# Antibody Fv variants against a Paracoccus lysozyme inhibitor domain

The surface covered by this antibody Fv was a patch of β-strands and their connecting loops on a C-type lysozyme inhibitor domain-containing protein from Paracoccus. It combined small loop residues and exposed backbone with aromatic and charged side chains on the strands.

Target sequence: MMVKFLAGTALSLIALPLWAEPTLSIPLPLTEEISVLPTEYTCADGEVLKVKYVNAGDNRLAILPIDGTERIFVNVISASGARYVAGEYEWWSKGDTASFTNQLEDQSVQECQSRE

Starting design: VH: EVQLVESGGGLVQPGGSLRLSCAASGFTFSSHPMNWVRQAPGKGLEWVGEIQLTALGYTTHYAESVKGRFTISRDDSKNSLYLQMNSLKTEDTAVYYCARFVAGFSSFKSPENAFDPWGQGTTVTVSS VL: DIVMTQTPLSLSVTPGQPASISCKSSQSLLHWSGDNFLNWVLQKPGQSPQRLIYEASNRASGVPDRFSGSGSGTDFTLKISRVEAEDVGVYYCMQLLNAYTFGQGTKLEIK

Predicted starting complex, target first:
Amino acid sequence: MMVKFLAGTALSLIALPLWAEPTLSIPLPLTEEISVLPTEYTCADGEVLKVKYVNAGDNRLAILPIDGTERIFVNVISASGARYVAGEYEWWSKGDTASFTNQLEDQSVQECQSRE
Amino acid sequence: EVQLVESGGGLVQPGGSLRLSCAASGFTFSSHPMNWVRQAPGKGLEWVGEIQLTALGYTTHYAESVKGRFTISRDDSKNSLYLQMNSLKTEDTAVYYCARFVAGFSSFKSPENAFDPWGQGTTVTVSS
Amino acid sequence: DIVMTQTPLSLSVTPGQPASISCKSSQSLLHWSGDNFLNWVLQKPGQSPQRLIYEASNRASGVPDRFSGSGSGTDFTLKISRVEAEDVGVYYCMQLLNAYTFGQGTKLEIK
Repeated sequence: MMVKFLAGTALSLIALPLWAEPTLSIPLPLTEEISVLPTEYTCADGEVLKVKYVNAGDNRLAILPIDGTERIFVNVISASGARYVAGEYEWWSKGDTASFTNQLEDQSVQECQSRE
Repeated sequence: EVQLVESGGGLVQPGGSLRLSCAASGFTFSSHPMNWVRQAPGKGLEWVGEIQLTALGYTTHYAESVKGRFTISRDDSKNSLYLQMNSLKTEDTAVYYCARFVAGFSSFKSPENAFDPWGQGTTVTVSS
Repeated sequence: DIVMTQTPLSLSVTPGQPASISCKSSQSLLHWSGDNFLNWVLQKPGQSPQRLIYEASNRASGVPDRFSGSGSGTDFTLKISRVEAEDVGVYYCMQLLNAYTFGQGTKLEIK
């Protein structure tokens, strides 16, 4: 009843900003099984990071939040452990420990350990 | 209580193949990267390679001297580490150790890392 | 490969006296995070190797406080403040930054 006279104005404002957030899907034809393995870390500052490791043959990713937004880190060459990068950020996992670094900032290392 | 026991060593001709095994006990094997190290007779220690956890896709790394010839694998359900050695050369003659290295970042000390266990070794002899 | 050079290669020490072993790497082992990727390992006669020091200066569990590690970048030192008979063996430095390599080893003997 009373809502009908406001529908044109109020609904258009509410509907437009909240309809959908973009998603990303990348269909890849793979010959090997994929694994998506969540791992939870506690970092030295007490922060909890939830990291998802995607292993799809030669396609290896780590997905973790940066300031509340999920970022895709791509595996890169390393001599030990597994290193992943996303822009200025590095996630380097060695067994059950890892470091998170902003390579543009001096001394920006955050060390983390997975829960057992 | 923590134990690593290597097996599968023996005499083999150049160009041959051999598979080493390492049985682990007394710690959570699946939570640790594992390594192979060798020691030629009368020589020092030489790292052979590492294998990472399941979460890291069992990522492997090898010394240049063995790359392309050796393959590291693991079976966490059997607490076992393996080294497949192909195209063997006389310079591969050594005692082979499996080992768990603590190479993590210094802010974290795990109780399981009280020391880095090494096995007793298994001898591989490559000769005609 | 990162070459690790130890000096001396052999060391003979009177019990109770200090000992010092130098390890030099061909490249810096200091990660830009501030960590040094260097360990010290001891192989006692007839035994498998064991870790003494990790990340240049941290004693492994159960290692007596007479052992200390120092240095950063390319120059590292292992010191034993008072050598005991049980300290005999071969000491190796080991880099863990790139394709892991060991030094040649330093054999410690008692005079």

All structures and outcomes were computed predictions, and none was measured. Binder residues are marked VH or VL and numbered sequentially along each chain, without an antibody numbering scheme. Each mutant was made from, and compared with, the working design, meaning the best one up to that point.

## 1. VH p.Glu50Tyr

Predicted binding strength for the VH p.Glu50Tyr mutant was lower than for the starting design. In CDR-H2, the glutamate had rested against target Ser80 and hydrogen-bonded to the backbone of target Gly81. The mutant could not be placed reliably, so its contacts were unknown, but a bulky ring may have suited this small-residue loop poorly. VH Glu50 stayed.

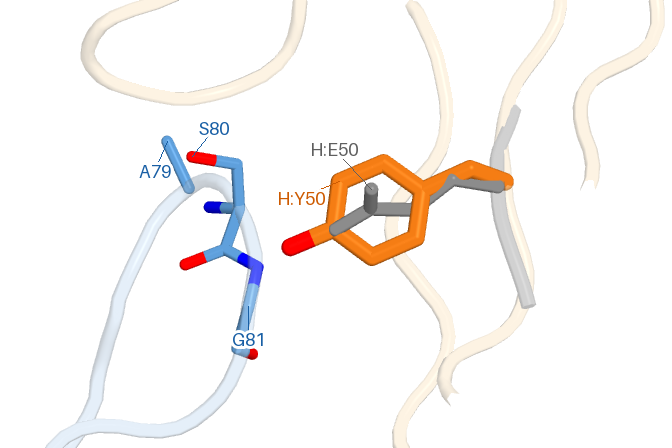
VH p.Glu50Tyr is shown near target Ala79, Ser80 and Gly81, with the old side chain gray, the new one orange and target residues blue. Here and below, any dashes link polar atoms that lie close in one sampled model; the description keeps to bonds found in a majority of the models.

## 2. VL p.Leu97Val

After VL p.Leu97Val, the binder was predicted to bind far more loosely. The CDR-L3 leucine had only grazed target Ser80 and Trp92, and the mutant gave no dependable pose. Such light contacts did not explain the drop, although a shorter, β-branched side chain might have altered the loop's shape. The leucine was kept.

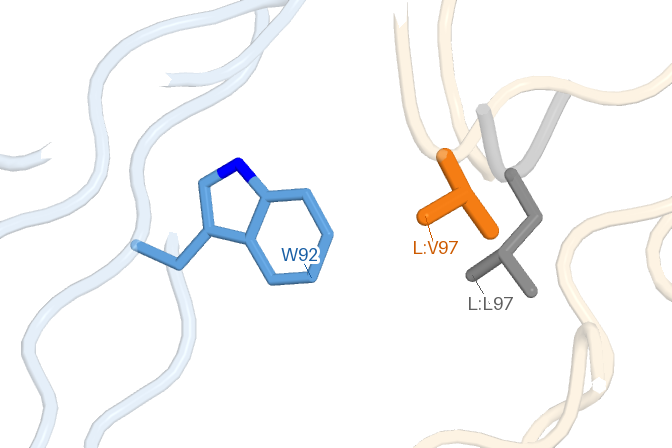
VL p.Leu97Val is shown beside target Trp92.

## 3. VH p.Asn113Tyr

With VH p.Asn113Tyr, the binder outperformed the working design in the prediction. The CDR-H3 asparagine had made no consistent contact, whereas tyrosine lay against target Lys94 and hydrogen-bonded to target Thr97. Its longer reach probably helped, since a ring can cover a lysine's hydrocarbon stem while the hydroxyl finds a polar partner.

Elsewhere, VH Phe105 traded target Trp92, Lys94 and Ala98 for target Gln113. New hydrogen bonds joined the VH Gly57 backbone to target Arg60 and VL His31 to target Glu111. The swap was carried forward.

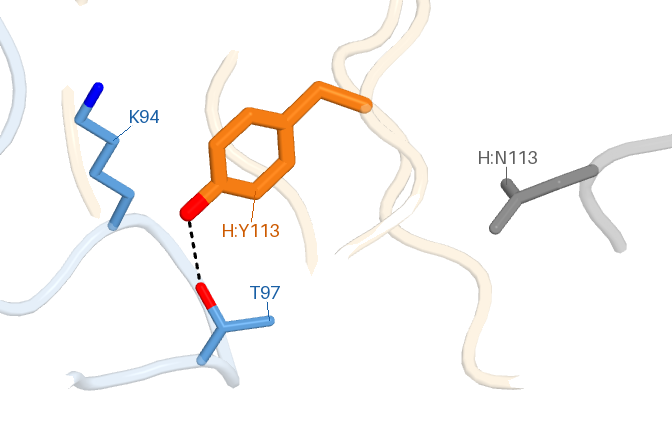
VH p.Asn113Tyr is shown with target Lys94 and Thr97.

## 4. VL p.Ala99Met

Computed binding strength for the VL p.Ala99Met mutant was far lower than for the working design. This CDR-L3 alanine had sat against target Ala79, and with methionine the arrangement of the complex became uncertain. A close fit between small residues probably left little room for a long side chain. The swap was dropped.

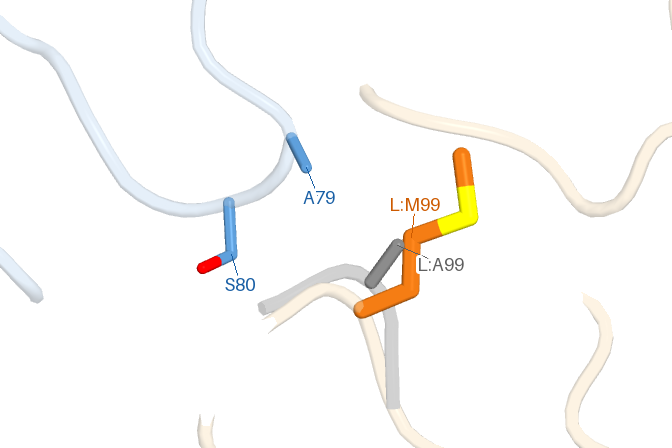
VL p.Ala99Met is shown next to target Ala79 and Ser80.

## 5. VH p.Ala55Lys

After VH p.Ala55Lys, the binder was expected to bind more tightly. The CDR-H2 alanine had touched target Tyr53 and made a hydrogen bond through its own backbone to target Asn55. Lysine kept both, reached target Leu37 and Thr39, and formed a salt bridge with target Asp96. Its long stem and charged tip plausibly suited a partly nonpolar patch with an acid at its edge.

VL Trp32 also gained a hydrogen bond to the backbone of target Val109, while the VH Leu56 backbone lost one to target Arg60. The lysine joined the working design.

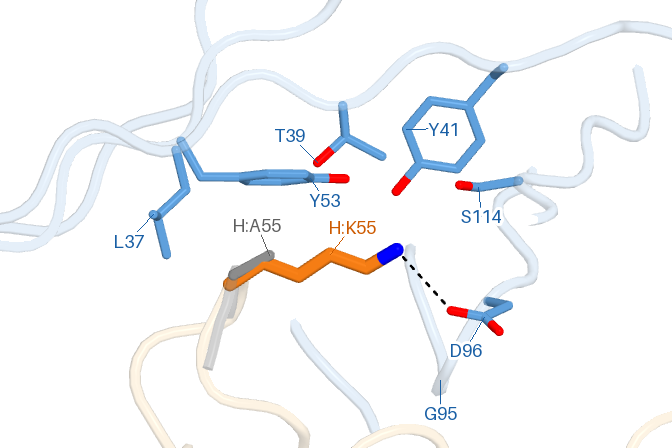
VH p.Ala55Lys is shown among target residues including Leu37, Thr39, Tyr53 and Asp96.

## 6. VH p.Ala103Pro

When VH p.Ala103Pro was assessed, the modelled binder fell far short of the working design. The CDR-H3 alanine had only brushed target Thr97. Proline met target Lys94, and the binder's pose shifted. VH Phe101 and VH Tyr113 lost their packing against that lysine, and VH Pro111 left target Glu111, while VH Phe105 settled onto target Trp92, Lys94 and Ser99. Proline's restricted backbone may have forced a less favorable loop shape. The alanine remained.

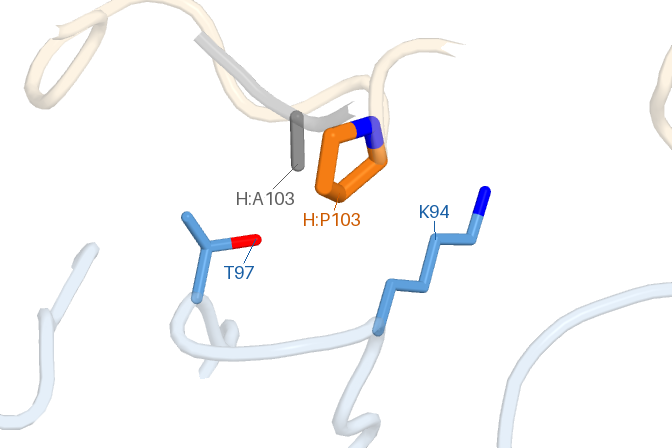
VH p.Ala103Pro is shown with target Lys94 and Thr97.

## 7. VH p.Gly57Thr

Modelled binding strength for the VH p.Gly57Thr mutant was far below that of the working design. The CDR-H2 glycine had made only glancing contact with target Asn55 and Arg60, and no trustworthy pose emerged for threonine. Those contacts alone did not account for the loss. The loop may have needed glycine's small size or backbone freedom, and glycine was retained.

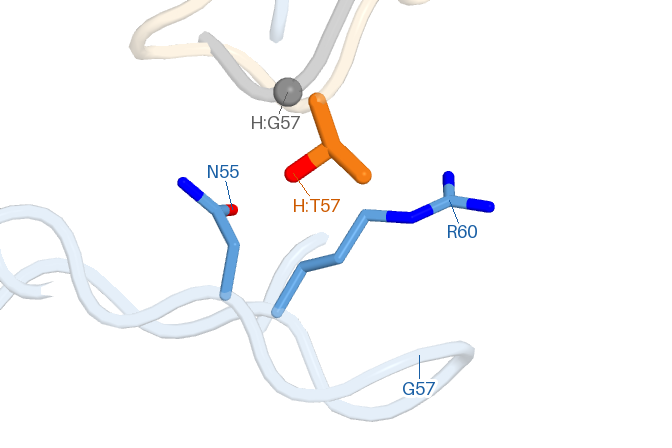
VH p.Gly57Thr is shown near the target's Asn55, Gly57 and Arg60.

## 8. VH p.Gln52Asn

After VH p.Gln52Asn, predicted binding was much looser. The CDR-H2 glutamine had linked two target loops, lying against target Gly81 and hydrogen-bonding to the backbone of target Gly95. Asparagine kept the first contact but lost the bond, probably because it is one methylene shorter.

New hydrogen bonds from VH Lys55 to target Tyr41 and from the VL Leu96 backbone to target Lys94 did not compensate. VH Thr59 also went from hydrogen-bonding with target Arg60 to simply touching it. The glutamine stayed.

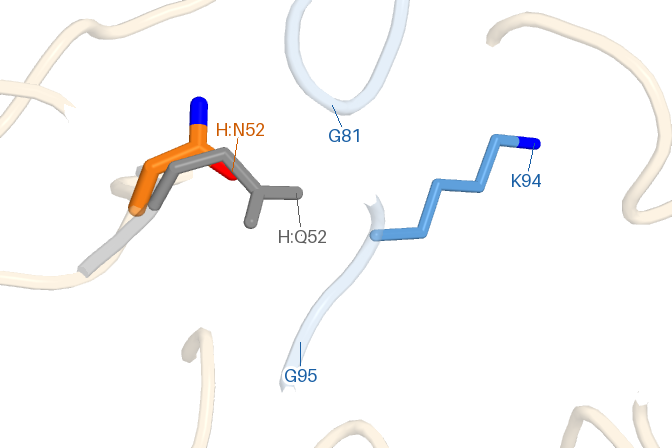
VH p.Gln52Asn is shown with target Gly81, Lys94 and Gly95.

## 9. VH p.Glu50Leu

With VH p.Glu50Leu, the binder was predicted to underperform the working design by a wide margin. No reliable pose was found, but leucine's side chain could not have reproduced the glutamate's hydrogen bond to the target Gly81 backbone. Together with the milder loss for tyrosine, this suggested that the site beside target Ser80 favored a precisely placed polar group over bulk. The glutamate was again kept.

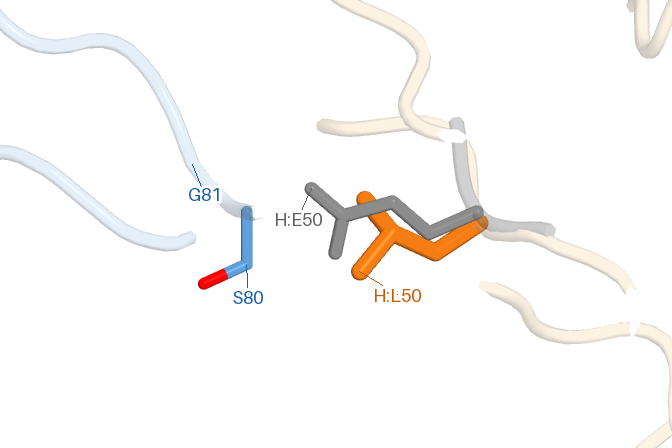
VH p.Glu50Leu is shown beside target Ser80 and Gly81.

## 10. VL p.Trp32Tyr

Predicted binding strength for the VL p.Trp32Tyr mutant was about level with the working design. The CDR-L1 tryptophan had leaned on target Val109 and hydrogen-bonded to its backbone. Tyrosine lost the bond but contacted both target Gln107 and Val109, apparently an even exchange. The working design kept tryptophan.

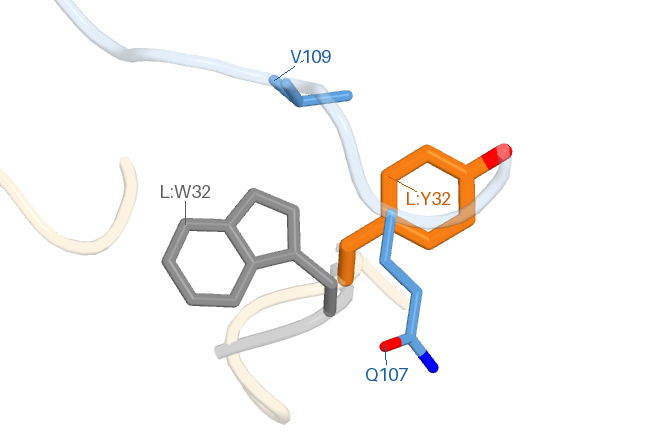
VL p.Trp32Tyr is shown with target Gln107 and Val109.

## 11. VH p.Pro111Leu

After VH p.Pro111Leu, the binder was expected to bind more loosely. Both residues sat against target Thr97 and Glu111, so the direct contacts offered no explanation. VH Lys109 replaced VH Phe108 at target Ala44, VL Ser33 gained a hydrogen bond to target Glu111, and VL Trp32 lost its bond to target Val109. Proline's rigidity may have helped hold CDR-H3 in shape. The swap was set aside.

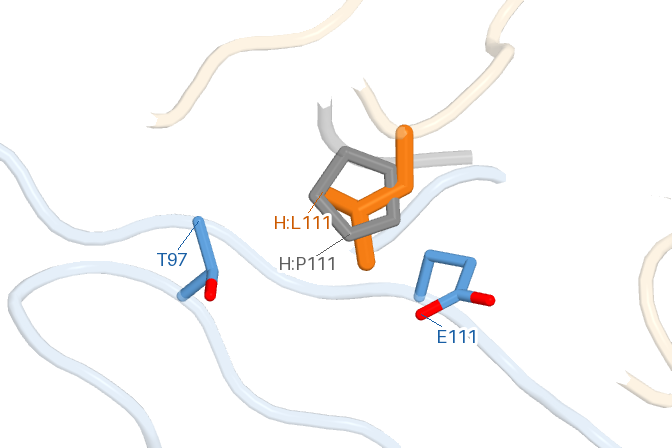
VH p.Pro111Leu is shown next to target Thr97 and Glu111.

## 12. VH p.Gln52Met

On assessment, VH p.Gln52Met left the modelled binder far behind the working design. Its placement on the target was uncertain. Methionine has roughly glutamine's length but lacks the amide that had bonded to the target Gly95 backbone. Read alongside the asparagine mutant, this implied that the position needed both reach and hydrogen bonding. The working design was unchanged.

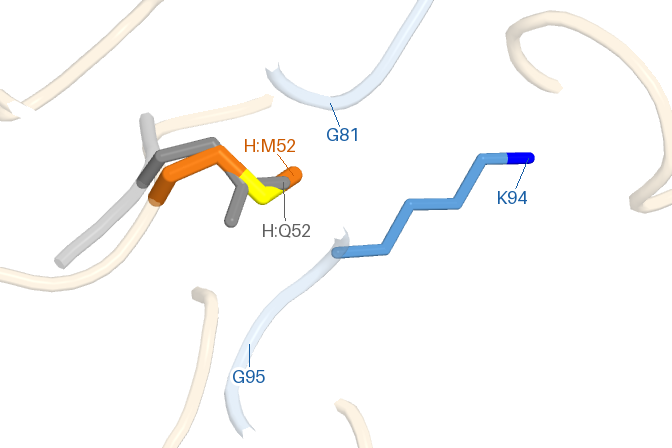
VH p.Gln52Met is shown near target Gly81, Lys94 and Gly95.

## 13. VH p.Tyr113Thr

Computed binding strength for the VH p.Tyr113Thr mutant was much lower than for the working design. Tyrosine had covered target Lys94 and Thr97 and hydrogen-bonded to the latter, whereas threonine made no lasting contact. VL Trp32 also lost its bond to the target Val109 backbone. Like the original asparagine, threonine seemed too short to span the gap, and tyrosine stayed.

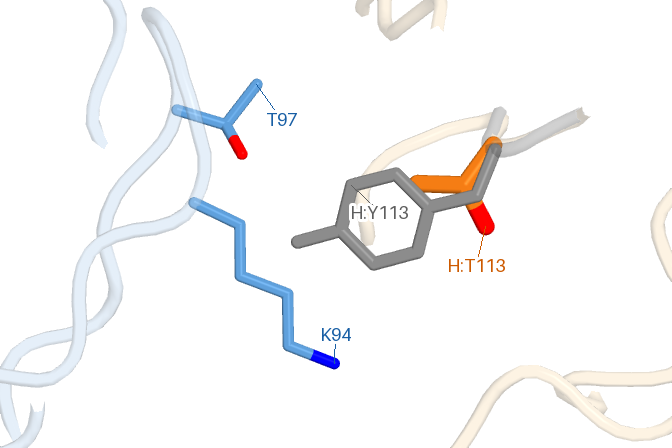
VH p.Tyr113Thr is shown with target Lys94 and Thr97.

## 14. VH p.Phe108Lys

After VH p.Phe108Lys, the binder was predicted to bind about as before. The CDR-H3 phenylalanine had lain across target Thr42, Cys43 and Ala44, while lysine found no stable partner on the target. The ring's contacts therefore appeared to contribute little overall. The swap was not adopted.

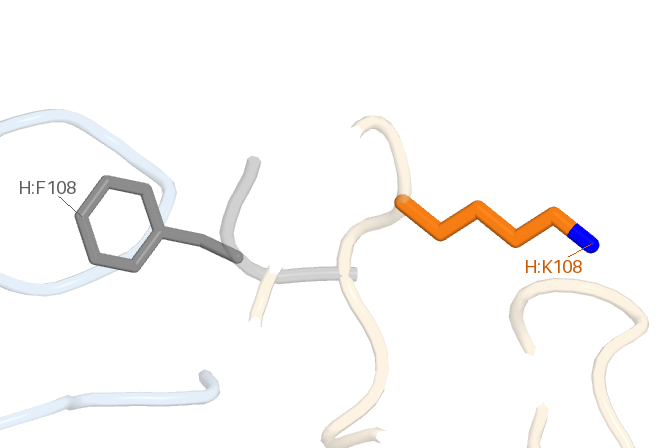
VH p.Phe108Lys is shown with no target residue close enough to be drawn.

## 15. VH p.Thr54Lys

With VH p.Thr54Lys, the binder outperformed the working design in the prediction. The CDR-H2 threonine had scarcely reached target Leu37 and Asn55, whereas lysine packed against that leucine. No salt bridge appeared, so the benefit may have come from the hydrocarbon stem more than from the charge. The swap was carried forward.

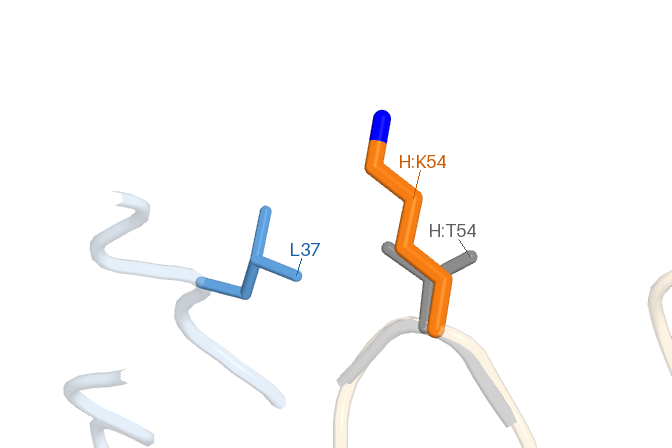
VH p.Thr54Lys is shown beside target Leu37.

## The resulting design

The best design overall combined VH p.Asn113Tyr, VH p.Ala55Lys and VH p.Thr54Lys with an unchanged VL. It ranked far above the start in predicted binding, and its interface was modelled with confidence.

Final design: VH: EVQLVESGGGLVQPGGSLRLSCAASGFTFSSHPMNWVRQAPGKGLEWVGEIQLKKLGYTTHYAESVKGRFTISRDDSKNSLYLQMNSLKTEDTAVYYCARFVAGFSSFKSPEYAFDPWGQGTTVTVSS VL: DIVMTQTPLSLSVTPGQPASISCKSSQSLLHWSGDNFLNWVLQKPGQSPQRLIYEASNRASGVPDRFSGSGSGTDFTLKISRVEAEDVGVYYCMQLLNAYTFGQGTKLEIK

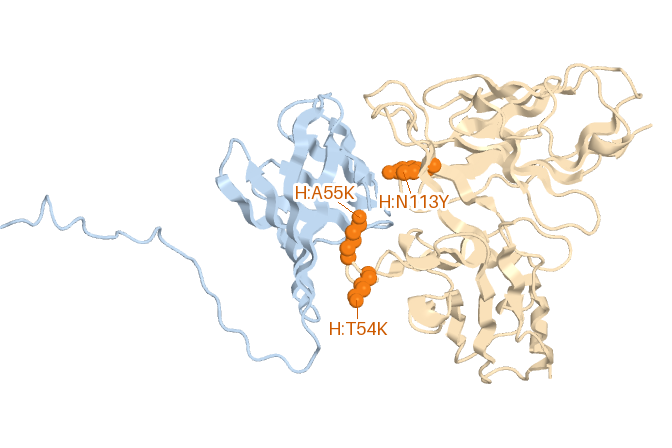
The whole final complex is shown with the target pale blue, the binder pale orange and the side chains that differ from the start as orange spheres.

## What this target wanted from a binder

The predictions favored long side chains where shorter ones had left target surface uncovered. These were tyrosine at VH 113 against target Lys94 and Thr97, lysine at VH 55 across target Leu37, Thr39 and Tyr53 to Asp96, and lysine at VH 54 on target Leu37.

At the exposed backbone of target Gly81 and Gly95, they favored polar groups with suitable reach, supplied by VH Glu50 and VH Gln52. They also preferred small residues at VH Gly57, VH Ala103 and VL Ala99, and the retention of VH Pro111 and VL Leu97, probably for fit or loop shape. VL 32 accepted another aromatic residue, and VH 108 tolerated lysine.

The changes to avoid, on these predictions, were replacing backbone-binding polar groups with hydrophobic or bulky ones, shortening VH 52 or VH 113, adding bulk beside target Ala79, and introducing or removing proline at the tested CDR-H3 positions.